The target is a CENP-V/GFA domain-containing protein from Agaricomycetes, possibly a single domain of it: MSCTSTSEIYRGGCYCGRISYAVTGKPILSAYCHCTQCQSIKAAVFSHTIHFPGSSFSWTHNAAMDVYHRKPGQDRYRCANCGTVVACYNTESNEWSVYGGQIERDEAGKIKHWELLKPTAHIFYDTRMLDVLDDLGKWDGYENSSNRIS

The starting binder is a nanobody of 124 residues: ELQLVESGGGLVQAGGSLTVSCAASGRTSGISFMGWSRQAPGKERELVAGIYYGRIEYYADSVKGRFTISRDNAKNTLYLQMNSLKPEDTAMYYCAAQRYVKTPGGDYDFEMYWGQGTQVTVSG

Here is the predicted structure of the unmutated complex.
């Protein structure tokens, strides 16, 4: 096989381990999302969302998977055993969303490959539950396709 | 309301080139994705090229190296340059856009918009 480059494989899944996946290649987006939908669905102050093209994503274990068809073109996947929301697929843009806190951790409990997966921005920042005083840009929508707040 | 109007389709011989355009008008703020999908008779619609978040380009394997997507942000116009066309590229080409919208409850949601399509026919 003629493989001219190698890509890191990023593995993640649900809390109980019955659902897992692998993603490869460079993320399309990695951001801290403050939108109210993320806050509600994830029961979180904000969500680390990481997006990949459909060709980069594959399930490794999916026997206990439940699918919520929230609207045409959007499928949300969760573990039927532990309830963890693990991924979202946009059928129209061929785009998978996964979540940074669910990526495989090293022995020290740190997210593996953090330098490759870390967020570049805060998005949908108007509905934030707190001010975040880091150096990342804060946007009222998606990075580079909305207005920068700070 | 966001409207998408495609143009530039036509008949072309195998090996030829063609550019299709998609003009976006109306409510153009908040576009997070623009792309081209195609549908040949008897086949499912497939995404062939897209631009995510203003800068990240996607190409289906069947068109890599032959098609180039670009966007003129000032004109809100998306282009697909198609080179080395094959009869298999014959399809209706649809422009698509994803736009996020703030709901009354303060949530954000996306809406997908589609043009009416432009026919590309590649004769062998």
């Amino acid at each position: 096989m003629s493989c001219t480059s190698t890509s890191e494989i990023y593995r993640g899944g649900c809390y109980c381990g019955r659902i897992s996946y692998a993603v490869t290649g460079k993320p399309i987006l990695s951001a801290y999302c403050h939108c109210t939908q993320c806050q509600s669905i994830k029961a979180a102050v904000f969500s680390h969302t990481i997006h990949f093209p459909g060709s980069s994503f594959s399930w490794t274990h999916n026997a206990a998977m439940d699918v919520y068809h929230r609207k045409p073109g959007q499928d949300r996947y969760r573990c039927a055993n532990c309830g963890t929301v693990v991924a979202c697929y946009n059928t129209e843009s061929n785009e998978w969303s996964v979540y940074g806190g669910q990526i495989e951790r090293d022995e020290a409990g740190k997210i593996k490959h953090w330098e490759l997966l870390k967020p570049t921005a805060h998005i949908f920042y108007d509905t934030r539950m707190l001010d975040v005083l880091d150096d990342l840009g804060k946007w009222d929508g998606y990075e580079n396709s909305s207005n920068r707040i700070s | 309301e966001l409207q998408l109007v495609e143009s530039g389709g036509g008949l072309v011989q195998a090996g030829g080139s063609l550019t299709v355009s998609c003009a976006a008008s109306g409510r153009t703020s908040g576009i997070s994705f623009m792309g081209w999908s195609r549908q040949a008779p008897g086949k499912e619609r497939e995404l062939v090229a897209g631009i995510y978040y203003g800068r990240i380009e996607y190409y289906a394997d069947s068109v890599k190296g032959r098609f180039t997507i670009s966007r003129d942000n000032a004109k809100n116009t998306l282009y697909l340059q198609m080179n080395s066309l094959k009869p298999e590229d014959t399809a209706m080409y649809y422009c698509a856009a994803q736009r996020y919208v703030k709901t009354p409850g303060g949530d954000y949601d996306f809406e997908m918009y589609w043009g009416q399509g432009t026919q590309v026919t590649v004769s062998g």

Numbering is sequential along each chain and follows no antibody scheme. The site spans target strands (I28, L29, H51, R70, K71, E95), helices (T36, Q37, E92, S93) and loops (C35, F124, Y142). The nanobody's CDR2 loop lies against I28 and E95, CDR1 touches S93 and Y142, and CDR3 reaches across T36, F124, K71 and E92.

All structures and binding outcomes here are computed, not measured, and reflect how a prediction model scores each variant's interface. Each trial alters the parent, the best design so far.

## Trial 1: Histidine at 108

Q: What does Y108H do in CDR3?

A: It scores about level with the parent and is not kept. Like tyrosine, histidine rests against target C35 and F124 and hydrogen-bonds to Q37 through its backbone, which suggests that the phenol ring is dispensable.

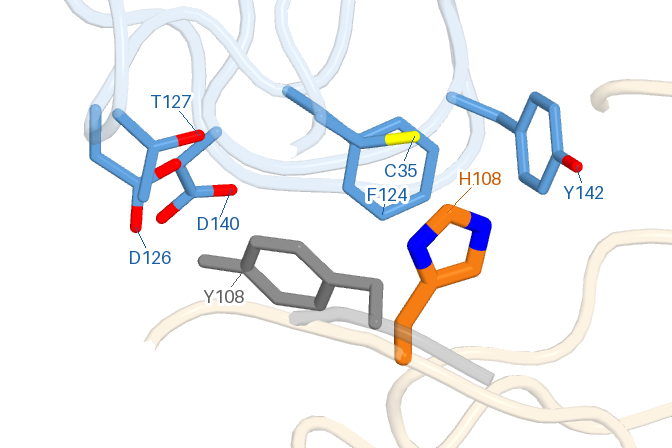
Y108H near target C35, F124 and D126, with the old side chain gray, the new one orange and target residues blue. Throughout, dashed lines are the polar contacts of just the one model drawn; a bond that most other predictions lack is treated as absent in the text.

## Trial 2: Glutamate at 112

Q: How does the CDR3 change M112E fare?

A: It is predicted to impair binding and is dropped. Methionine lies against target E92. Glutamate keeps that contact but brings two negative charges together, so repulsion is the likely cost.

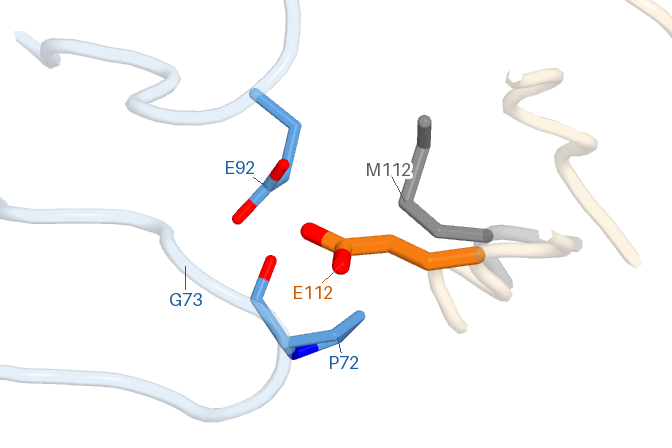
M112E beside target P72, G73 and E92.

## Trial 3: Two CDR3 changes

Q: What follows from T103G+Y108F?

A: Predicted binding is essentially unchanged, and the parent stays. Binder position 103 has no stable target contact before or after. F108 retains the contacts with target C35, F124 and Q37, so the tyrosine hydroxyl appears to add little.

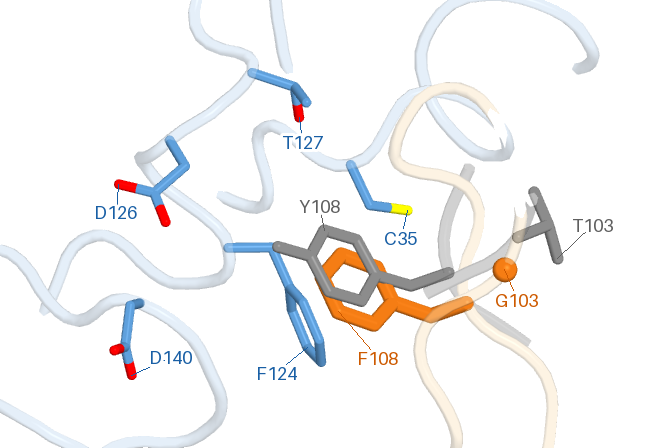
T103G+Y108F with target C35, F124, D126 and T127.

## Trial 4: Positions 33 and 53

Q: What happens with F33Y+Y53R, in CDR1 and CDR2?

A: The pair scores far below the parent and is discarded. In the parent, F33 touches target S93, while Y53 nestles among I28, L29, E95 and Y142 and hydrogen-bonds to H51 and E95. The variant cannot be placed reliably, so its contacts are unknown. Losing the well-connected Y53 is a plausible cause, but this trial cannot separate the changes.

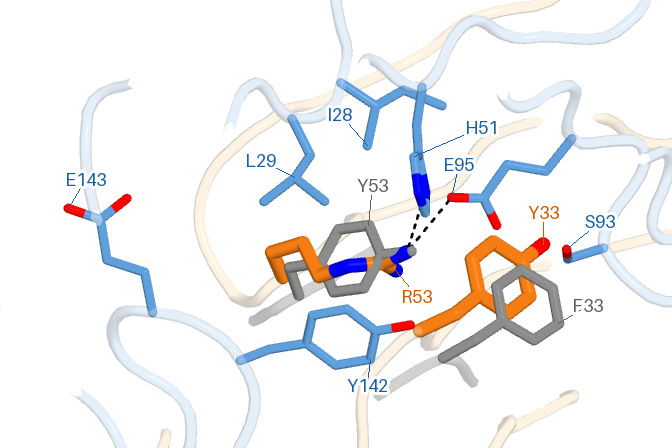
F33Y+Y53R with target I28, L29, H51, S93 and E95.

## Trial 5: Position 52 and a CDR3 stretch

Q: How does Y52I+G106R+D107N+Y108N compare with the parent?

A: It is predicted to bind more weakly and is not kept. In CDR2, Y52 touches target I28, S93 and E95 and hydrogen-bonds to the S93 backbone, whereas the smaller isoleucine reaches only E95.

In CDR3, R106 loses glycine's backbone bond to target T36, and N107 bonds to S40 instead of T36. N108 trades C35, F124 and Q37 for a backbone bond to T36. Either loop could account for the decline.

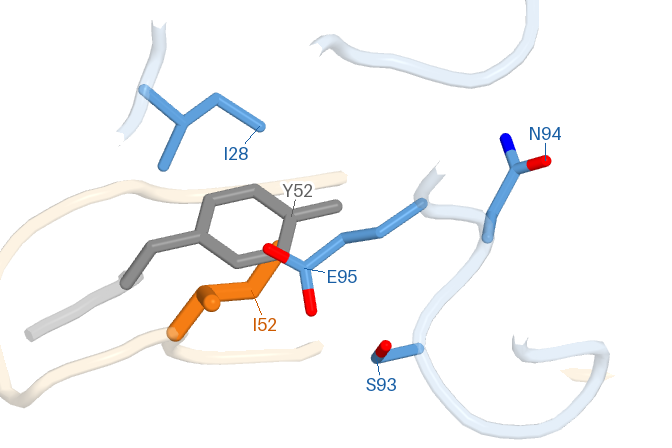
Y52I beside target I28, S93, N94 and E95.

## Trial 6: Arginine at 100

Q: What is the effect of Y100R in CDR3?

A: It is expected to reduce affinity sharply, so the parent stays. Tyrosine lies against target F124, G141 and Y142, and arginine against C35, F124 and Y142. Much of the packing survives, so the trouble may be a positive charge on a largely nonpolar patch, with no salt bridge to compensate.

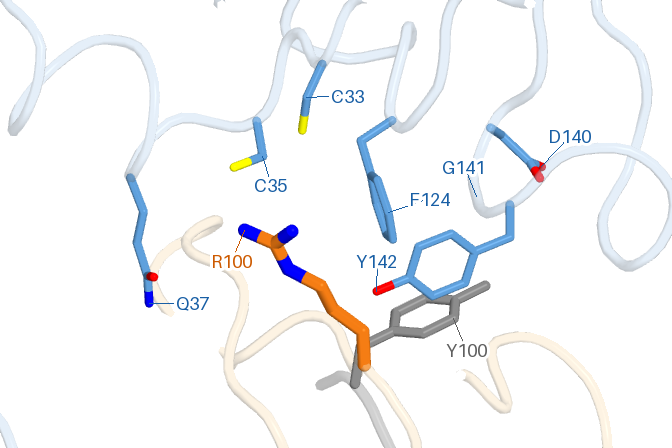
Y100R among target C35, F124, G141 and Y142.

## Trial 7: Positions 52, 100, 109 and 110

Q: What comes of Y52F+Y100M+D109E+F110E, across CDR2 and CDR3?

A: It is far inferior by the score and is dropped. In the parent, D109 forms salt bridges with target R70 and K71, and F110 leans on K71 and Q74. The changes lengthen that acid, remove the rings at 100 and 110, and take the hydroxyl from Y52. No trustworthy arrangement of the complex emerges, so contacts cannot show which matters most.

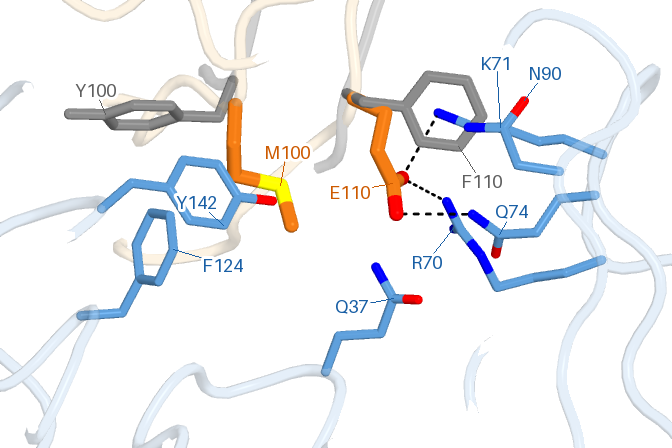
Y100M+F110E with target R70, K71, Q74, F124 and Y142.

## Trial 8: Asparagine at 108

Q: What does Y108N do by itself?

A: It scores much like the parent, which remains in place. Even this small polar residue keeps the packing with target C35 and F124 and the backbone bond to Q37. Position 108 seems to need no ring, and Y108N alone does not explain trial 5.

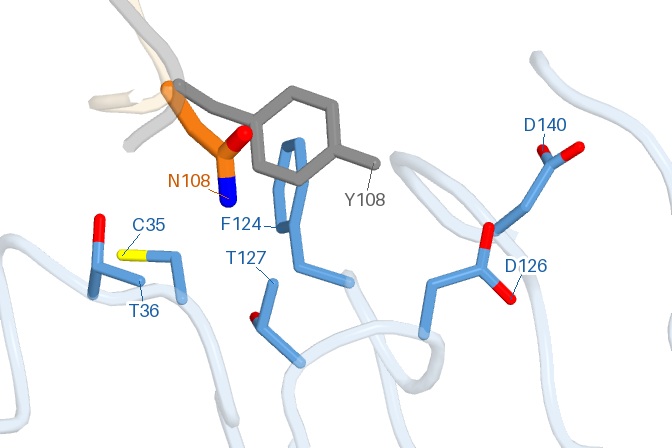
Y108N near target C35, T36, F124 and D126.

## Trial 9: Positions 52, 55, 100 and 107

Q: Where does Y52F+R55N+Y100G+D107E stand?

A: It is predicted to bind much more weakly and is discarded. F52 keeps its packing but loses the bond to the target S93 backbone, and N55 gives up a marginal contact with N144. G100 has no side chain to offer target F124 and Y142, while E107 only grazes T36, to which aspartate hydrogen-bonds. These losses may add up.

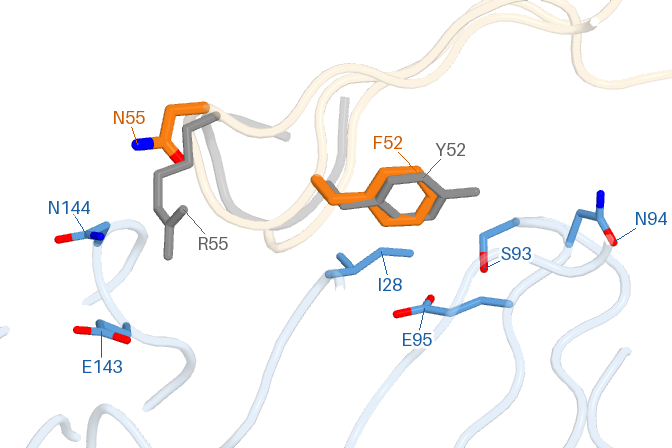
Y52F+R55N with target I28, S93, E95 and N144.

## Trial 10: Positions 55 and 100

Q: How does R55G+Y100T, in CDR2 and CDR3, turn out?

A: It roughly ties with the parent by the score and is not adopted. G55 loses only the faint touch on target N144, and T100 still meets F124 and Y142, so a smaller uncharged residue can apparently serve at 100. Binder Y53 loses its bonds to H51 and E95, perhaps offset by new contacts from binder Y52 to P53 and the N94 backbone.

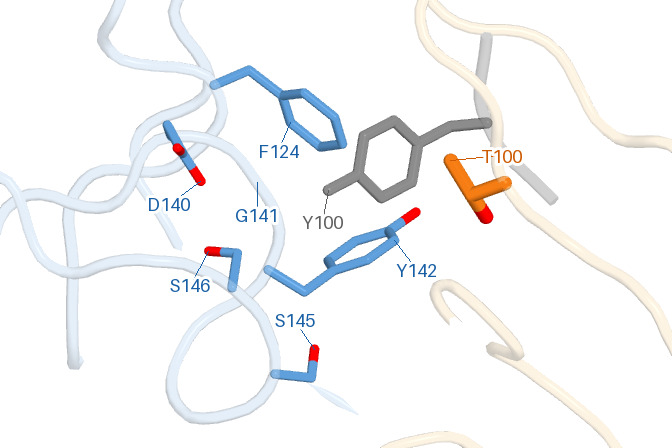
Y100T beside target F124, G141 and Y142.

## Trial 11: Arginine at 98

Q: What does Q98R do near the start of CDR3?

A: It is predicted to improve binding, and this variant becomes the parent. Glutamine hydrogen-bonds to target N90. Arginine instead bonds to S93 and forms a salt bridge with E95. Pairing a long, positive side chain with that acid probably outweighs the loss of the N90 bond and of binder D107's backbone bond to T36.

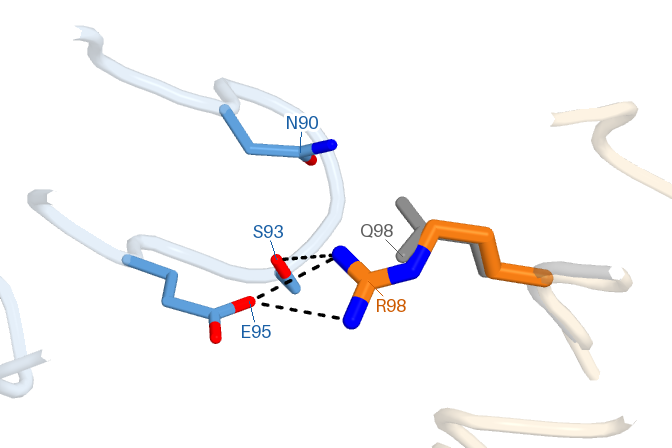
Q98R with target N90, S93 and E95.

## Trial 12: Positions 56 and 112

Q: What happens when I56T+M112F is added?

A: The pair is expected to enhance affinity and is carried forward with Q98R. In CDR2, T56 touches target I28 as isoleucine does, and in CDR3, F112 takes methionine's place against E92. The unchanged partners do not explain the gain. A rigid ring may fit better along the E92 side chain, but neither change is tested alone.

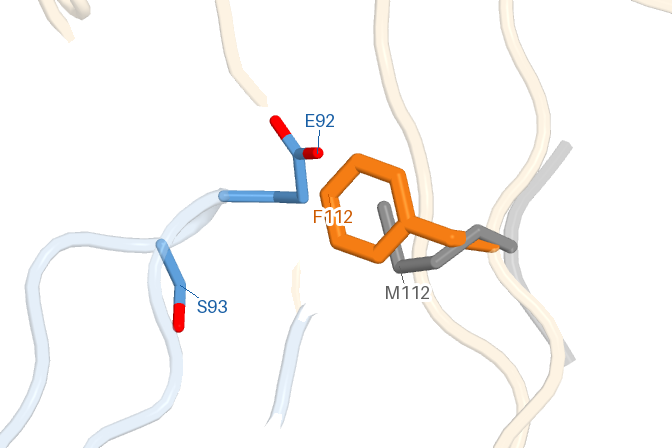
M112F beside target E92 and S93.

## Trial 13: Arginine at 53

Q: How does the CDR2 change Y53R fare by itself?

A: It scores far below the parent and is dropped. Arginine retains only target L29, losing the packing with I28, E95 and Y142 and the bonds to H51 and E95. Trial 10 loses those bonds with little net effect, so the ring's fit is probably what matters most. This change could also account for trial 4.

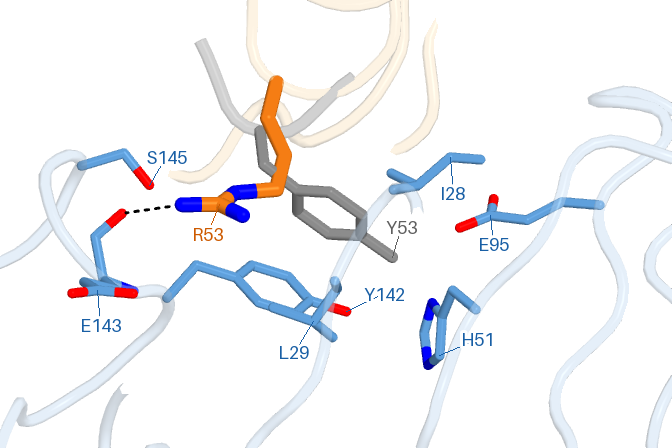
Y53R among target I28, L29, H51, E95 and Y142.

## Trial 14: Aspartate at 32

Q: What does S32D do in CDR1?

A: Predicted binding holds about steady, and the parent is retained. Both small side chains touch target Y142, and the added charge finds no salt-bridge partner.

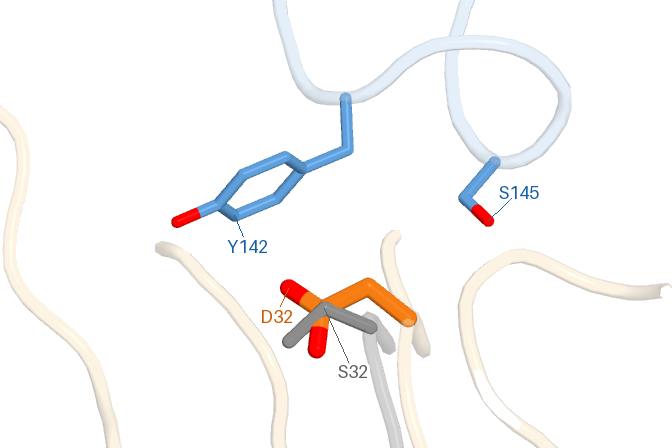
S32D near target Y142 and S145.

## Trial 15: Changes in all three CDRs

Q: What results from S32D+E57P+G106K+D107Y?

A: It is predicted to bind more tightly and becomes the parent. D32 still touches target Y142, and neither P57 nor K106 makes a lasting contact. Where D107 hydrogen-bonds to target T36, Y107 lies against helix residues T36 and S40 and bonds to S40.

The unchanged binder residue K102 now meets target F124, forms a salt bridge with D126 and bonds to the D140 backbone. A better-seated CDR3 is a plausible explanation. S32D is neutral alone, and the other changes are not separated.

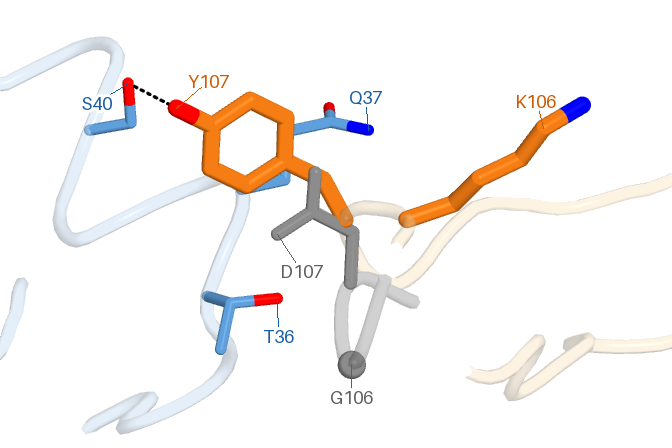
G106K+D107Y with target T36, Q37 and S40.

## The resulting design

The best design carries S32D+I56T+E57P+Q98R+G106K+D107Y+M112F. It scores far above the starting nanobody, and its interface is predicted with confidence.

Its sequence is: ELQLVESGGGLVQAGGSLTVSCAASGRTSGIDFMGWSRQAPGKERELVAGIYYGRTPYYADSVKGRFTISRDNAKNTLYLQMNSLKPEDTAMYYCAARRYVKTPGKYYDFEFYWGQGTQVTVSG

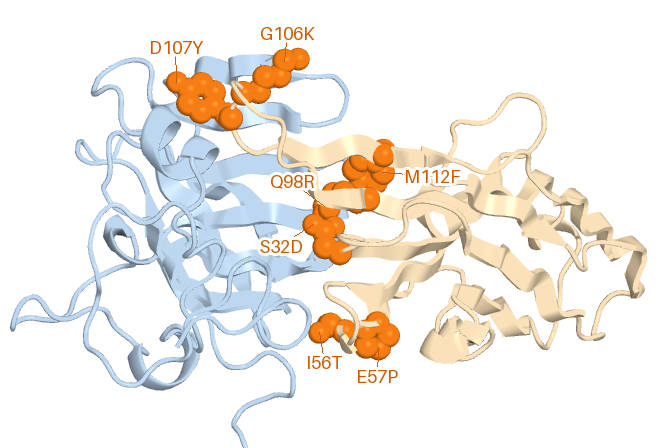
The final complex, with the target pale blue, the binder pale orange and side chains that differ from the start as orange spheres.

## What the target wants

Q: What do the predictions favor in a binder?

A: They favor aromatic residues in CDR2 against target I28 and E95, most clearly Y53 and probably Y52, along with arginine at 98 to pair with E95. Position 100 appears to suit an uncharged side chain that reaches target F124, either tyrosine or threonine.

Y107 against the T36 and S40 helix and F112 against E92 are favored too, though each only as part of a combination. The best model also pairs binder D109 with target R70 and K71, binder F110 with K71 and Q74, and binder K102 with D126, none of them tested singly. Positions 32 and 108 tolerate the replacements tried.

The predictions argue against arginine at 53 or 100, an acid at 112 beside target E92, and stripping several aromatic contacts at once. Added charge looks most useful where it can reach an opposite charge without displacing a well-packed ring.